# Editing a minibinder against an archaeal ABC transporter protein

The target is an ABC transport system ATP-binding protein from Archaea.

Target sequence: MCAYYIECRDISKKYVKGPEALKSISFKVPASGILSLIGRNGAGKTTLIRILSTELLPSSGYAEIDGIDIIGEPDEIRKRIAIIPQEARAISWLTPIQTITTFLLYRGINYSEAKRRSMEVLKKLELEQIAGKLNRTLSGGQKRKVLVAALIASDADILFMDEPTTGLDPISRAELWDLLAELKREKFIFLTTHYLEEAERLSDRIAILDSGELKGIGTISELRSRLPKKYSINLIQTSNLDGEIEINGTVLKTGRRLFIDEEEAYSIVRDLINKNAKFSINPISLEDIYYSIAKRDIGGDAYVQE

Starting binder sequence: DEEEEEIKKFALGLQVMPPGALKSIKEMIELSNEEDKKEMKKLLEEFKVYVEENDYRGVKIAFLKVVRIFLKNQ

In silico complex, binder last:
């Protein structure tokens, strides 16, 4: 029986003249699909992704991917990984095919094969029409797709992406999301993001980092299960003239959300139906989960939140 | 000047200690004219020093300078 996983055991990082960037990070999860690391700037996201991609040594601790010791056997894991750090930029005076070829040459693929793979991946991504154009003429979204194409062409099966959609317009971001959603079917993707919508849309598992500490890790469903209020009710319409309705001792207004636990749900829904209210009920969002886990609990009582 | 700044920024997107960059530098040198070979061999020696020193930024930049020379001649 073979299990593919990514594991950290007490990974810590202290910069010489800085704060402790990581504080005993421990987890073990499947190395499949998309694992998204979320948190505020300065939470330690870039430090952790650099350690796991062999770009930075931890101060202490152990990490492995698929049984390969990242710290003790970095050359072995480097054969299987490819990275896009946040600051990566395509060179403006290269073409997409030259950009991908350069990336493959860096990995030791001979020139003729690197060129062949470069065109093949651009065709696969429907980017053949820009293959010979200078990168300076491309949109930001097209340039980012070229960088992702380089990862695909490399045959790496473990991909690290630091803030992959930062700086993109909404349409380009959505297009990259679609590309990542397809890529995760065959690759393990470890990405960082501060966009909660991105993490919610893409992720199979989410790790929440705050102030160098791992606050939680798992599927959205697993993370939600840790909270006492797992559902929200949104009041859409009521017969009352003021747009308000009292539920469970709390005044709920049209357009506001009431957070409830599973035990409350039946009675509250029944009350709303009996009062001819129009409403929706949904599991709490990743944003709600994040703020509860990273800062403070949403609370044990039902409440309204904007 | 502007090209060198772009090389530095692209280098940030390459991984540390590439699993075959030395082989690729040697191939690019073999495929190049004699004038380019001289400059590329100088960069190869710099690359080797950077590898020995674990100067990962220097490794990446030296590699990209070789590529720049190589691709310039199509």

All structures and binding outcomes here are computer predictions, and none has been measured in an experiment.

## Around the target's Trp93 and Glu55

What happens when the binder's fourth helix takes the edit p.Leu71Val? Predicted binding is essentially unchanged. Leu71 rests against the target's Gln98, while the shorter valine meets the target's Leu94 instead. One nonpolar side chain seems to serve as well as the other, and the starting sequence remains the working design.

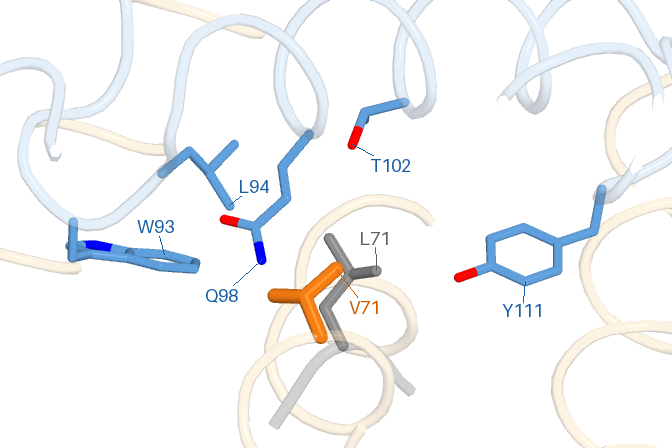
The edit p.Leu71Val near target Leu94 and Gln98, with the old side chain gray, the new one orange and target residues blue. These views use one predicted model apiece and draw its polar contacts as dashes; the description keeps to bonds found in a majority of the models.

How does the first helix respond to p.Glu3Met/p.Glu6Asp? The pair is predicted to be harmless, with no gain, and is not kept. Met3 lies against the target's Trp93, as Glu3 does. Asp6 retains a hydrogen bond to target Ser92, loses the one to its backbone, and touches Ile91 and Trp93 nearby.

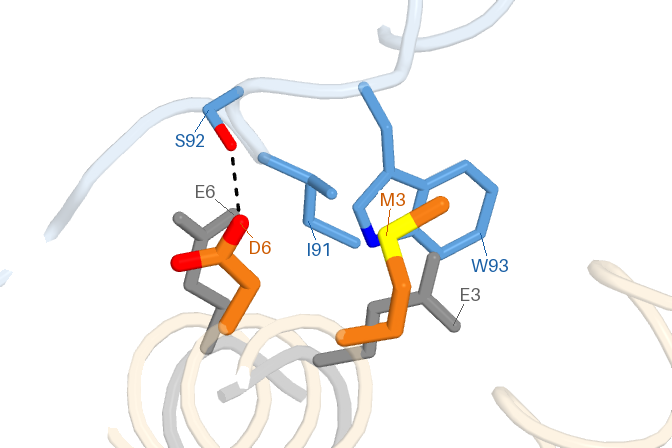
The edits p.Glu3Met/p.Glu6Asp beside target Ile91, Ser92 and Trp93.

What does p.Lys60Arg do in the fourth helix? By the score it is level with the working design, so Lys60 stays. Both positive side chains form a salt bridge with the target's Glu55. Arginine also reaches the target's Tyr106, but this extra contact brings no predicted benefit.

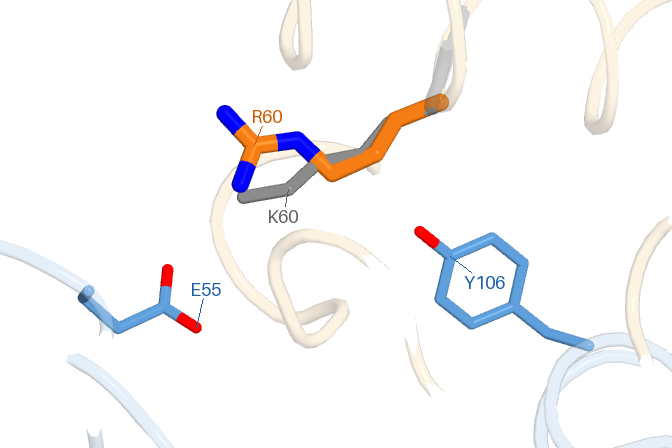
The edit p.Lys60Arg with target Glu55 and Tyr106.

What follows from p.Val16Gly, in the loop after the binder's first helix? The prediction hardly moves, and the edit is set aside. Val16 leans on the target's Glu55 and hydrogen-bonds to it through the backbone. Glycine gives up the side-chain contact, keeps that bond and adds a backbone bond to target Tyr106, so loss and gain may cancel.

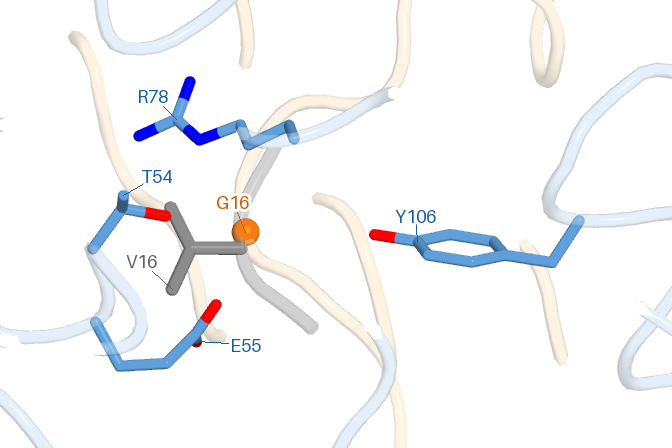
The edit p.Val16Gly among target Thr54, Glu55, Arg78 and Tyr106.

## The target's surface from Leu105 to Tyr111

How does the binder fare with p.Leu31Phe/p.Gln74Val? It is predicted to bind about as tightly as before, and neither edit is retained. In the second helix, Leu31 touches the target's Tyr111, but Phe31 finds no lasting partner, and binder Glu27 loses its bond to the Tyr111 backbone. At the binder's tip, Val74 settles against the same tyrosine, which Gln74 only grazes. Contact with the ring seems simply to change hands.

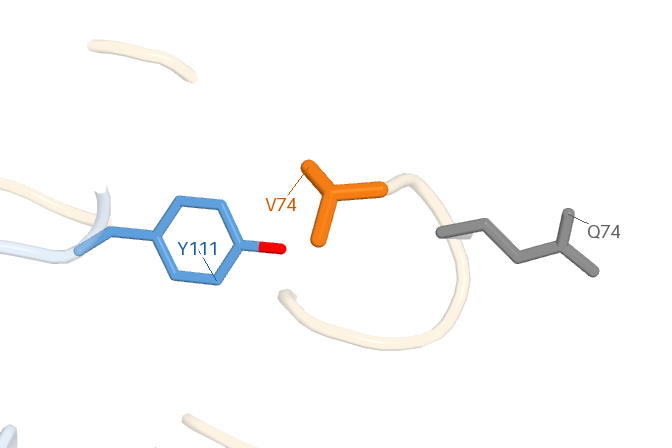
The edit p.Gln74Val next to target Tyr111.

What is the effect of p.Ser24Leu, also in the second helix? This design is predicted to bind far more weakly and is discarded. Ser24 hydrogen-bonds to the backbone of the target's Leu105. Leucine touches target Leu105 and Gly108 but has no polar group to make that bond. A likely explanation is that a greasy side chain now covers a backbone group that needs a polar partner. Farther away, binder Gln15 leaves target Ile83 and binder Val16 leaves target Glu55.

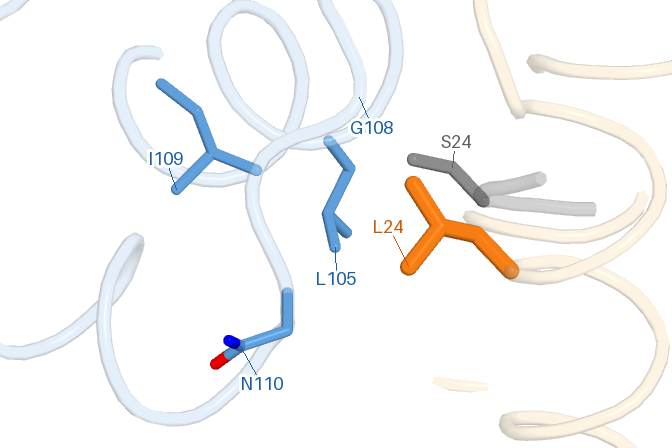
The edit p.Ser24Leu against target Leu105, Gly108, Ile109 and Asn110.

## The binder's first helix and the loop beyond it

Where does p.Lys9Val/p.Leu14Tyr leave the design? The score is about even, and the working design stands. Position 9 only brushes the target with either side chain. In the loop, Leu14 lies against the target's Phe103 and Tyr106, whereas Tyr14 merely skims Pro85. Binder Phe10, Leu12 and Gln15 also lose their links to target Thr99, Glu87 and Arg107, respectively. The contacts do not explain why these losses cost so little.

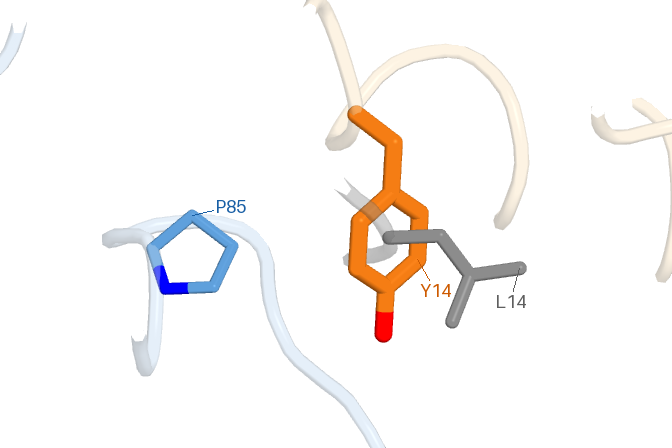
The edit p.Leu14Tyr near target Pro85, with the old binder laid onto the new pose.

What does p.Glu6Asp do on its own? It is predicted to be harmless but no help, so Glu6 remains. The shorter acid hydrogen-bonds to both the side chain and backbone of the target's Ser92, as glutamate does, and also touches target Ile91. Binder Lys9 comes close to the like-charged target Arg89. Either acid appears able to satisfy the serine.

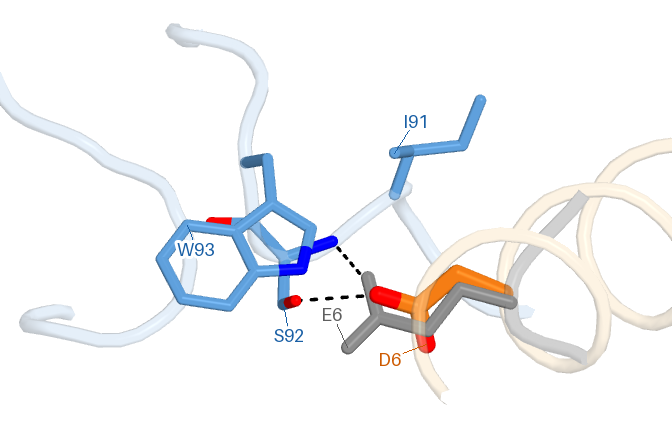
The edit p.Glu6Asp with target Ile91, Ser92 and Trp93.

What comes of p.Gly13Met/p.Ser24Asn? The pair is predicted to bind more tightly, and it becomes the working design. Gly13, at the end of the first helix, has no side chain and scarcely meets the target. Methionine extends into a nonpolar pocket formed by target Ile84, Ala88, Phe103 and Leu147. Beside it, binder Phe10 gains target Leu147, and binder Leu12 gains target Pro85 and Ala88.

In the second helix, Asn24 preserves the bond to the target's Leu105 backbone and adds one to the Ile109 backbone. Filling the pocket and extending the polar contact are both plausible benefits, but this step cannot separate them. Binder Gln15 and Val16 lose the same contacts as with Leu24, so those losses alone are unlikely to explain that earlier drop.

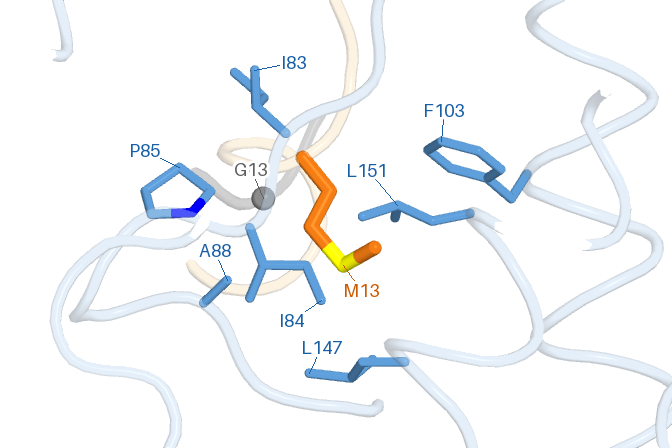
The edit p.Gly13Met among target Ile84, Ala88, Phe103 and Leu147.

How does the new working design take p.Lys9Trp/p.Gln15Tyr? The result is inferior by the score and is dropped. Trp9 keeps the lysine's contact with target Arg89 and adds Glu87. In the loop, Gln15 touches target Ile81 and hydrogen-bonds to Tyr106 and Arg107. Tyr15 trades those bonds for ones to target Ser53 and Thr54, spreading across Glu55, Arg78, Ile81 and Ile83. Meanwhile binder Met13 loses target Ile84. The added bulk may disturb the fit in the pocket, though neither edit can be blamed individually.

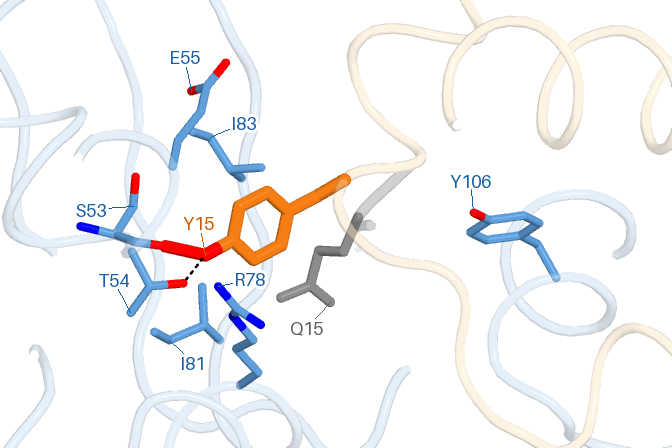
The edit p.Gln15Tyr among target Ser53, Thr54, Glu55, Arg78, Ile81 and Ile83.

What does p.Val16Gly do with Met13 and Asn24 in place? Here it is predicted to be helpful, and it joins the working design. By this step Val16 rests on the target's Arg78 and no longer bonds to Glu55. Glycine gives up Arg78 and forms a backbone hydrogen bond to target Tyr106. Binder Gln15 switches its bonds from target Tyr106 and Arg107 to Ser53, Thr54 and Glu55.

Glycine's flexibility may let the loop settle around the shifted interface. The same edit makes no difference in the starting design, where valine still holds Glu55, so its value appears to depend on its surroundings.

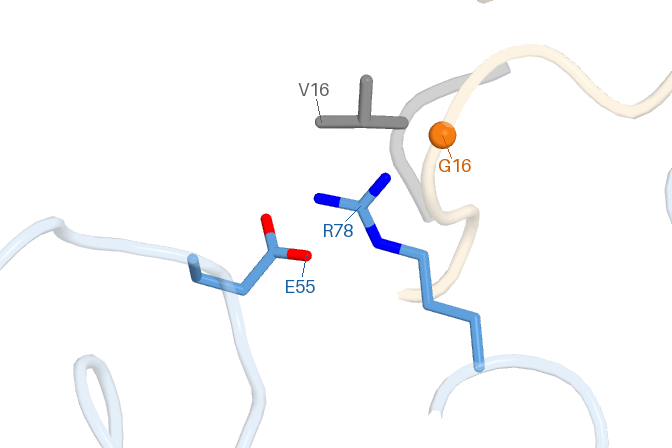
The edit p.Val16Gly near target Glu55 and Arg78.

## The target's Tyr106 and the surrounding interface

What happens with p.Ala21Trp/p.Phe63Val, in the second and fourth helices? Predicted binding weakens, and both edits are left behind. Ala21 sits against the target's Tyr106, while the much larger tryptophan contacts Leu105 instead. Phe63 spans both of these target residues, but valine reaches only Tyr106. Binder Val59 also loses target Tyr106, and binder Asn24 no longer nestles against target Leu105. The original arrangement of small and large side chains probably fits better, although either edit could be responsible.

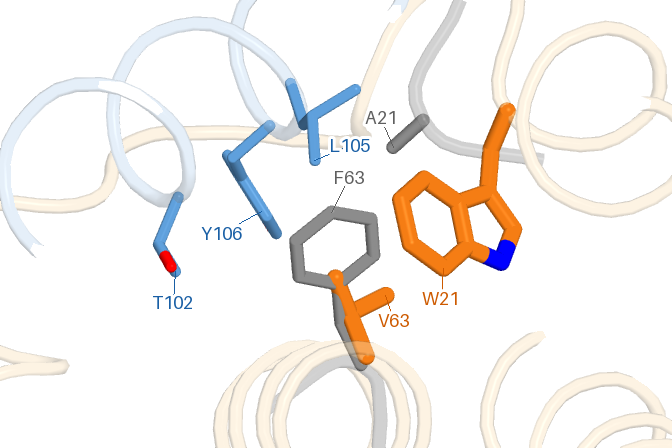
The edits p.Ala21Trp/p.Phe63Val around target Thr102, Leu105 and Tyr106.

How does p.Leu14Tyr fare as a single edit? It is predicted to be harmful, so Leu14 stays. Tyrosine keeps the leucine's contacts with target Phe103 and Tyr106 and adds a hydrogen bond to the Thr102 backbone, so the contacts alone do not explain the decline. Tyr14 is tolerated in the earlier design with Val9 and Gly13, where it sits elsewhere. Perhaps the interface built around Met13 leaves less room for a ring.

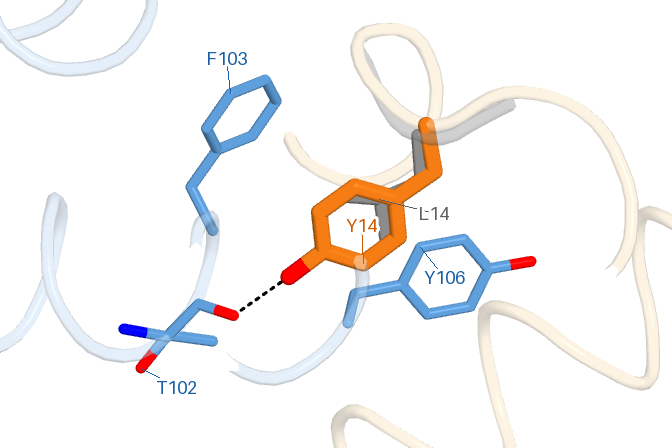
The edit p.Leu14Tyr with target Thr102, Phe103 and Tyr106.

What results from p.Glu6Asp/p.Phe70Gln? The design is predicted to bind more weakly and is not carried forward. Asp6 keeps the hydrogen bonds to target Ser92 and gains a salt bridge with Arg89, though binder Ile7 loses target Trp93. In the fourth helix, Phe70 lies against the target's Tyr111, whereas glutamine makes no stable contact. Since Asp6 alone is neutral in the starting design, losing the aromatic contact is the likelier cause, but that edit is not tested separately.

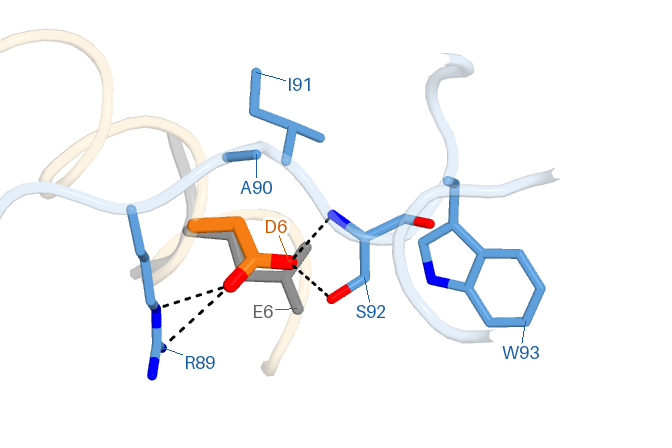
The edit p.Glu6Asp beside target Arg89, Ile91, Ser92 and Trp93.

What about p.Lys9Arg/p.Val51Ala? The pair is neutral by the score, and the working design is unchanged. Arg9 lies alongside the target's Arg89 just as lysine does, with the same charge. Position 51, in the binder's third helix, stays clear of the target with either side chain.

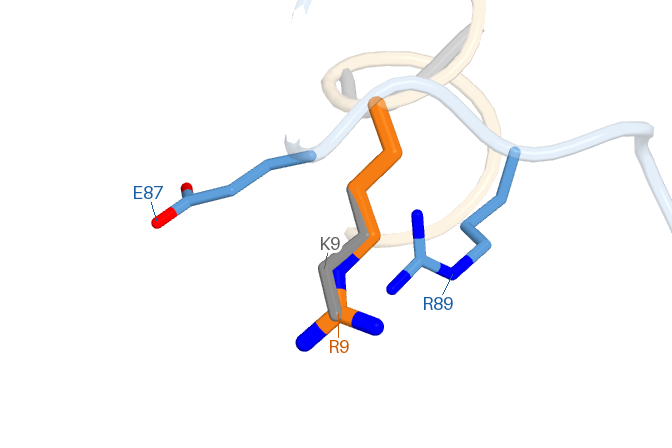
The edit p.Lys9Arg near target Glu87 and Arg89.

How does the loop respond to p.Gln15Leu? Predicted binding holds steady, and Gln15 is retained. Leucine cannot make the glutamine's hydrogen bonds to target Ser53, Thr54 and Glu55, but it keeps the contacts with Arg78, Ile81 and Ile83. This suggests that covering the patch is enough, and that those bonds alone do not account for the gain from Gly16.

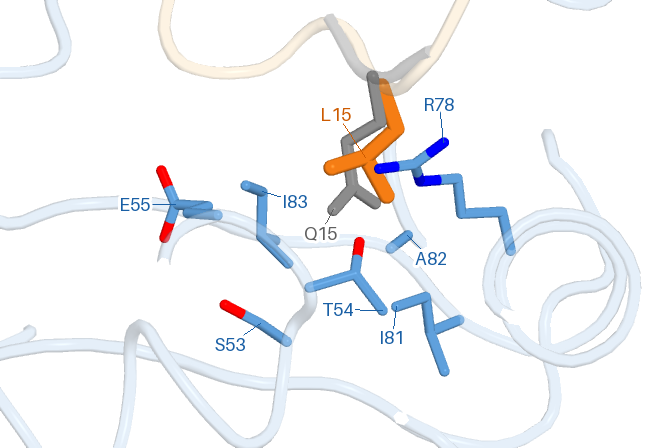
The edit p.Gln15Leu among target Ser53, Thr54, Glu55, Arg78, Ile81 and Ile83.

What does p.Val59Leu change in the fourth helix? It is predicted to be harmless, without any advantage, and is not adopted. Both side chains touch the target's Tyr106, and binder Pro18 picks up target Arg107. This position seems to have room for a slightly larger nonpolar group.

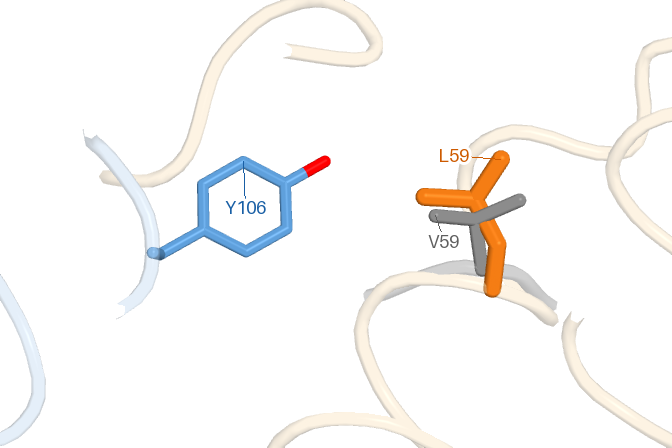
The edit p.Val59Leu next to target Tyr106.

## The interface as a whole

The best design carries p.Gly13Met/p.Val16Gly/p.Ser24Asn. It is predicted to bind far more tightly than the starting design, and its interface is modelled with confidence.

Final binder sequence: DEEEEEIKKFALMLQGMPPGALKNIKEMIELSNEEDKKEMKKLLEEFKVYVEENDYRGVKIAFLKVVRIFLKNQ

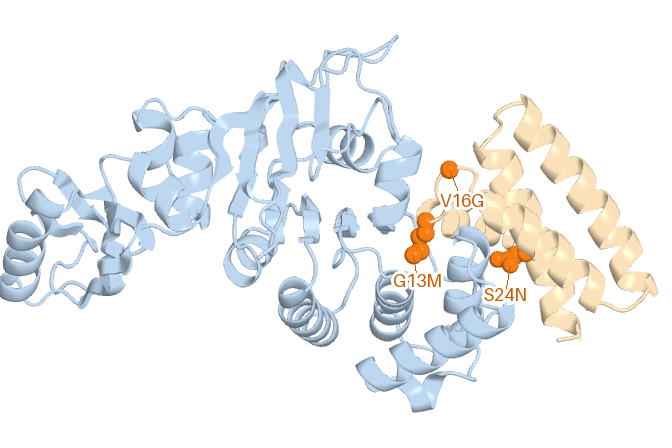
The final complex, with the target pale blue, the binder pale orange and side chains that differ from the start as orange spheres.

The predictions favor a nonpolar center. Binder Met13 fills the pocket at target Ile84, Ala88, Phe103 and Leu147, flanked by binder Phe10 and Leu12. The target's Tyr106 is surrounded by binder Leu14, Pro18, Ala21, Val59, Lys60 and Phe63, and binder Phe70 meets target Tyr111. Leucine is favored at position 14, and the paired edits argue for keeping 21 small and 63 and 70 aromatic.

At binder position 24, the predictions favor a compact polar side chain that can bond to the target's Leu105 backbone. Glycine suits position 16 once Met13 and Asn24 are present. Either acid serves at position 6 opposite target Ser92, and position 15 accepts glutamine or leucine.

The clearest thing to avoid is leucine at binder position 24. Tyr14 beside Met13 is also disfavored, as is the combination of Trp9 and Tyr15. On this target, extra contacts or hydrogen bonds do not reliably improve predicted binding, and side chains that fit the available space appear to matter more.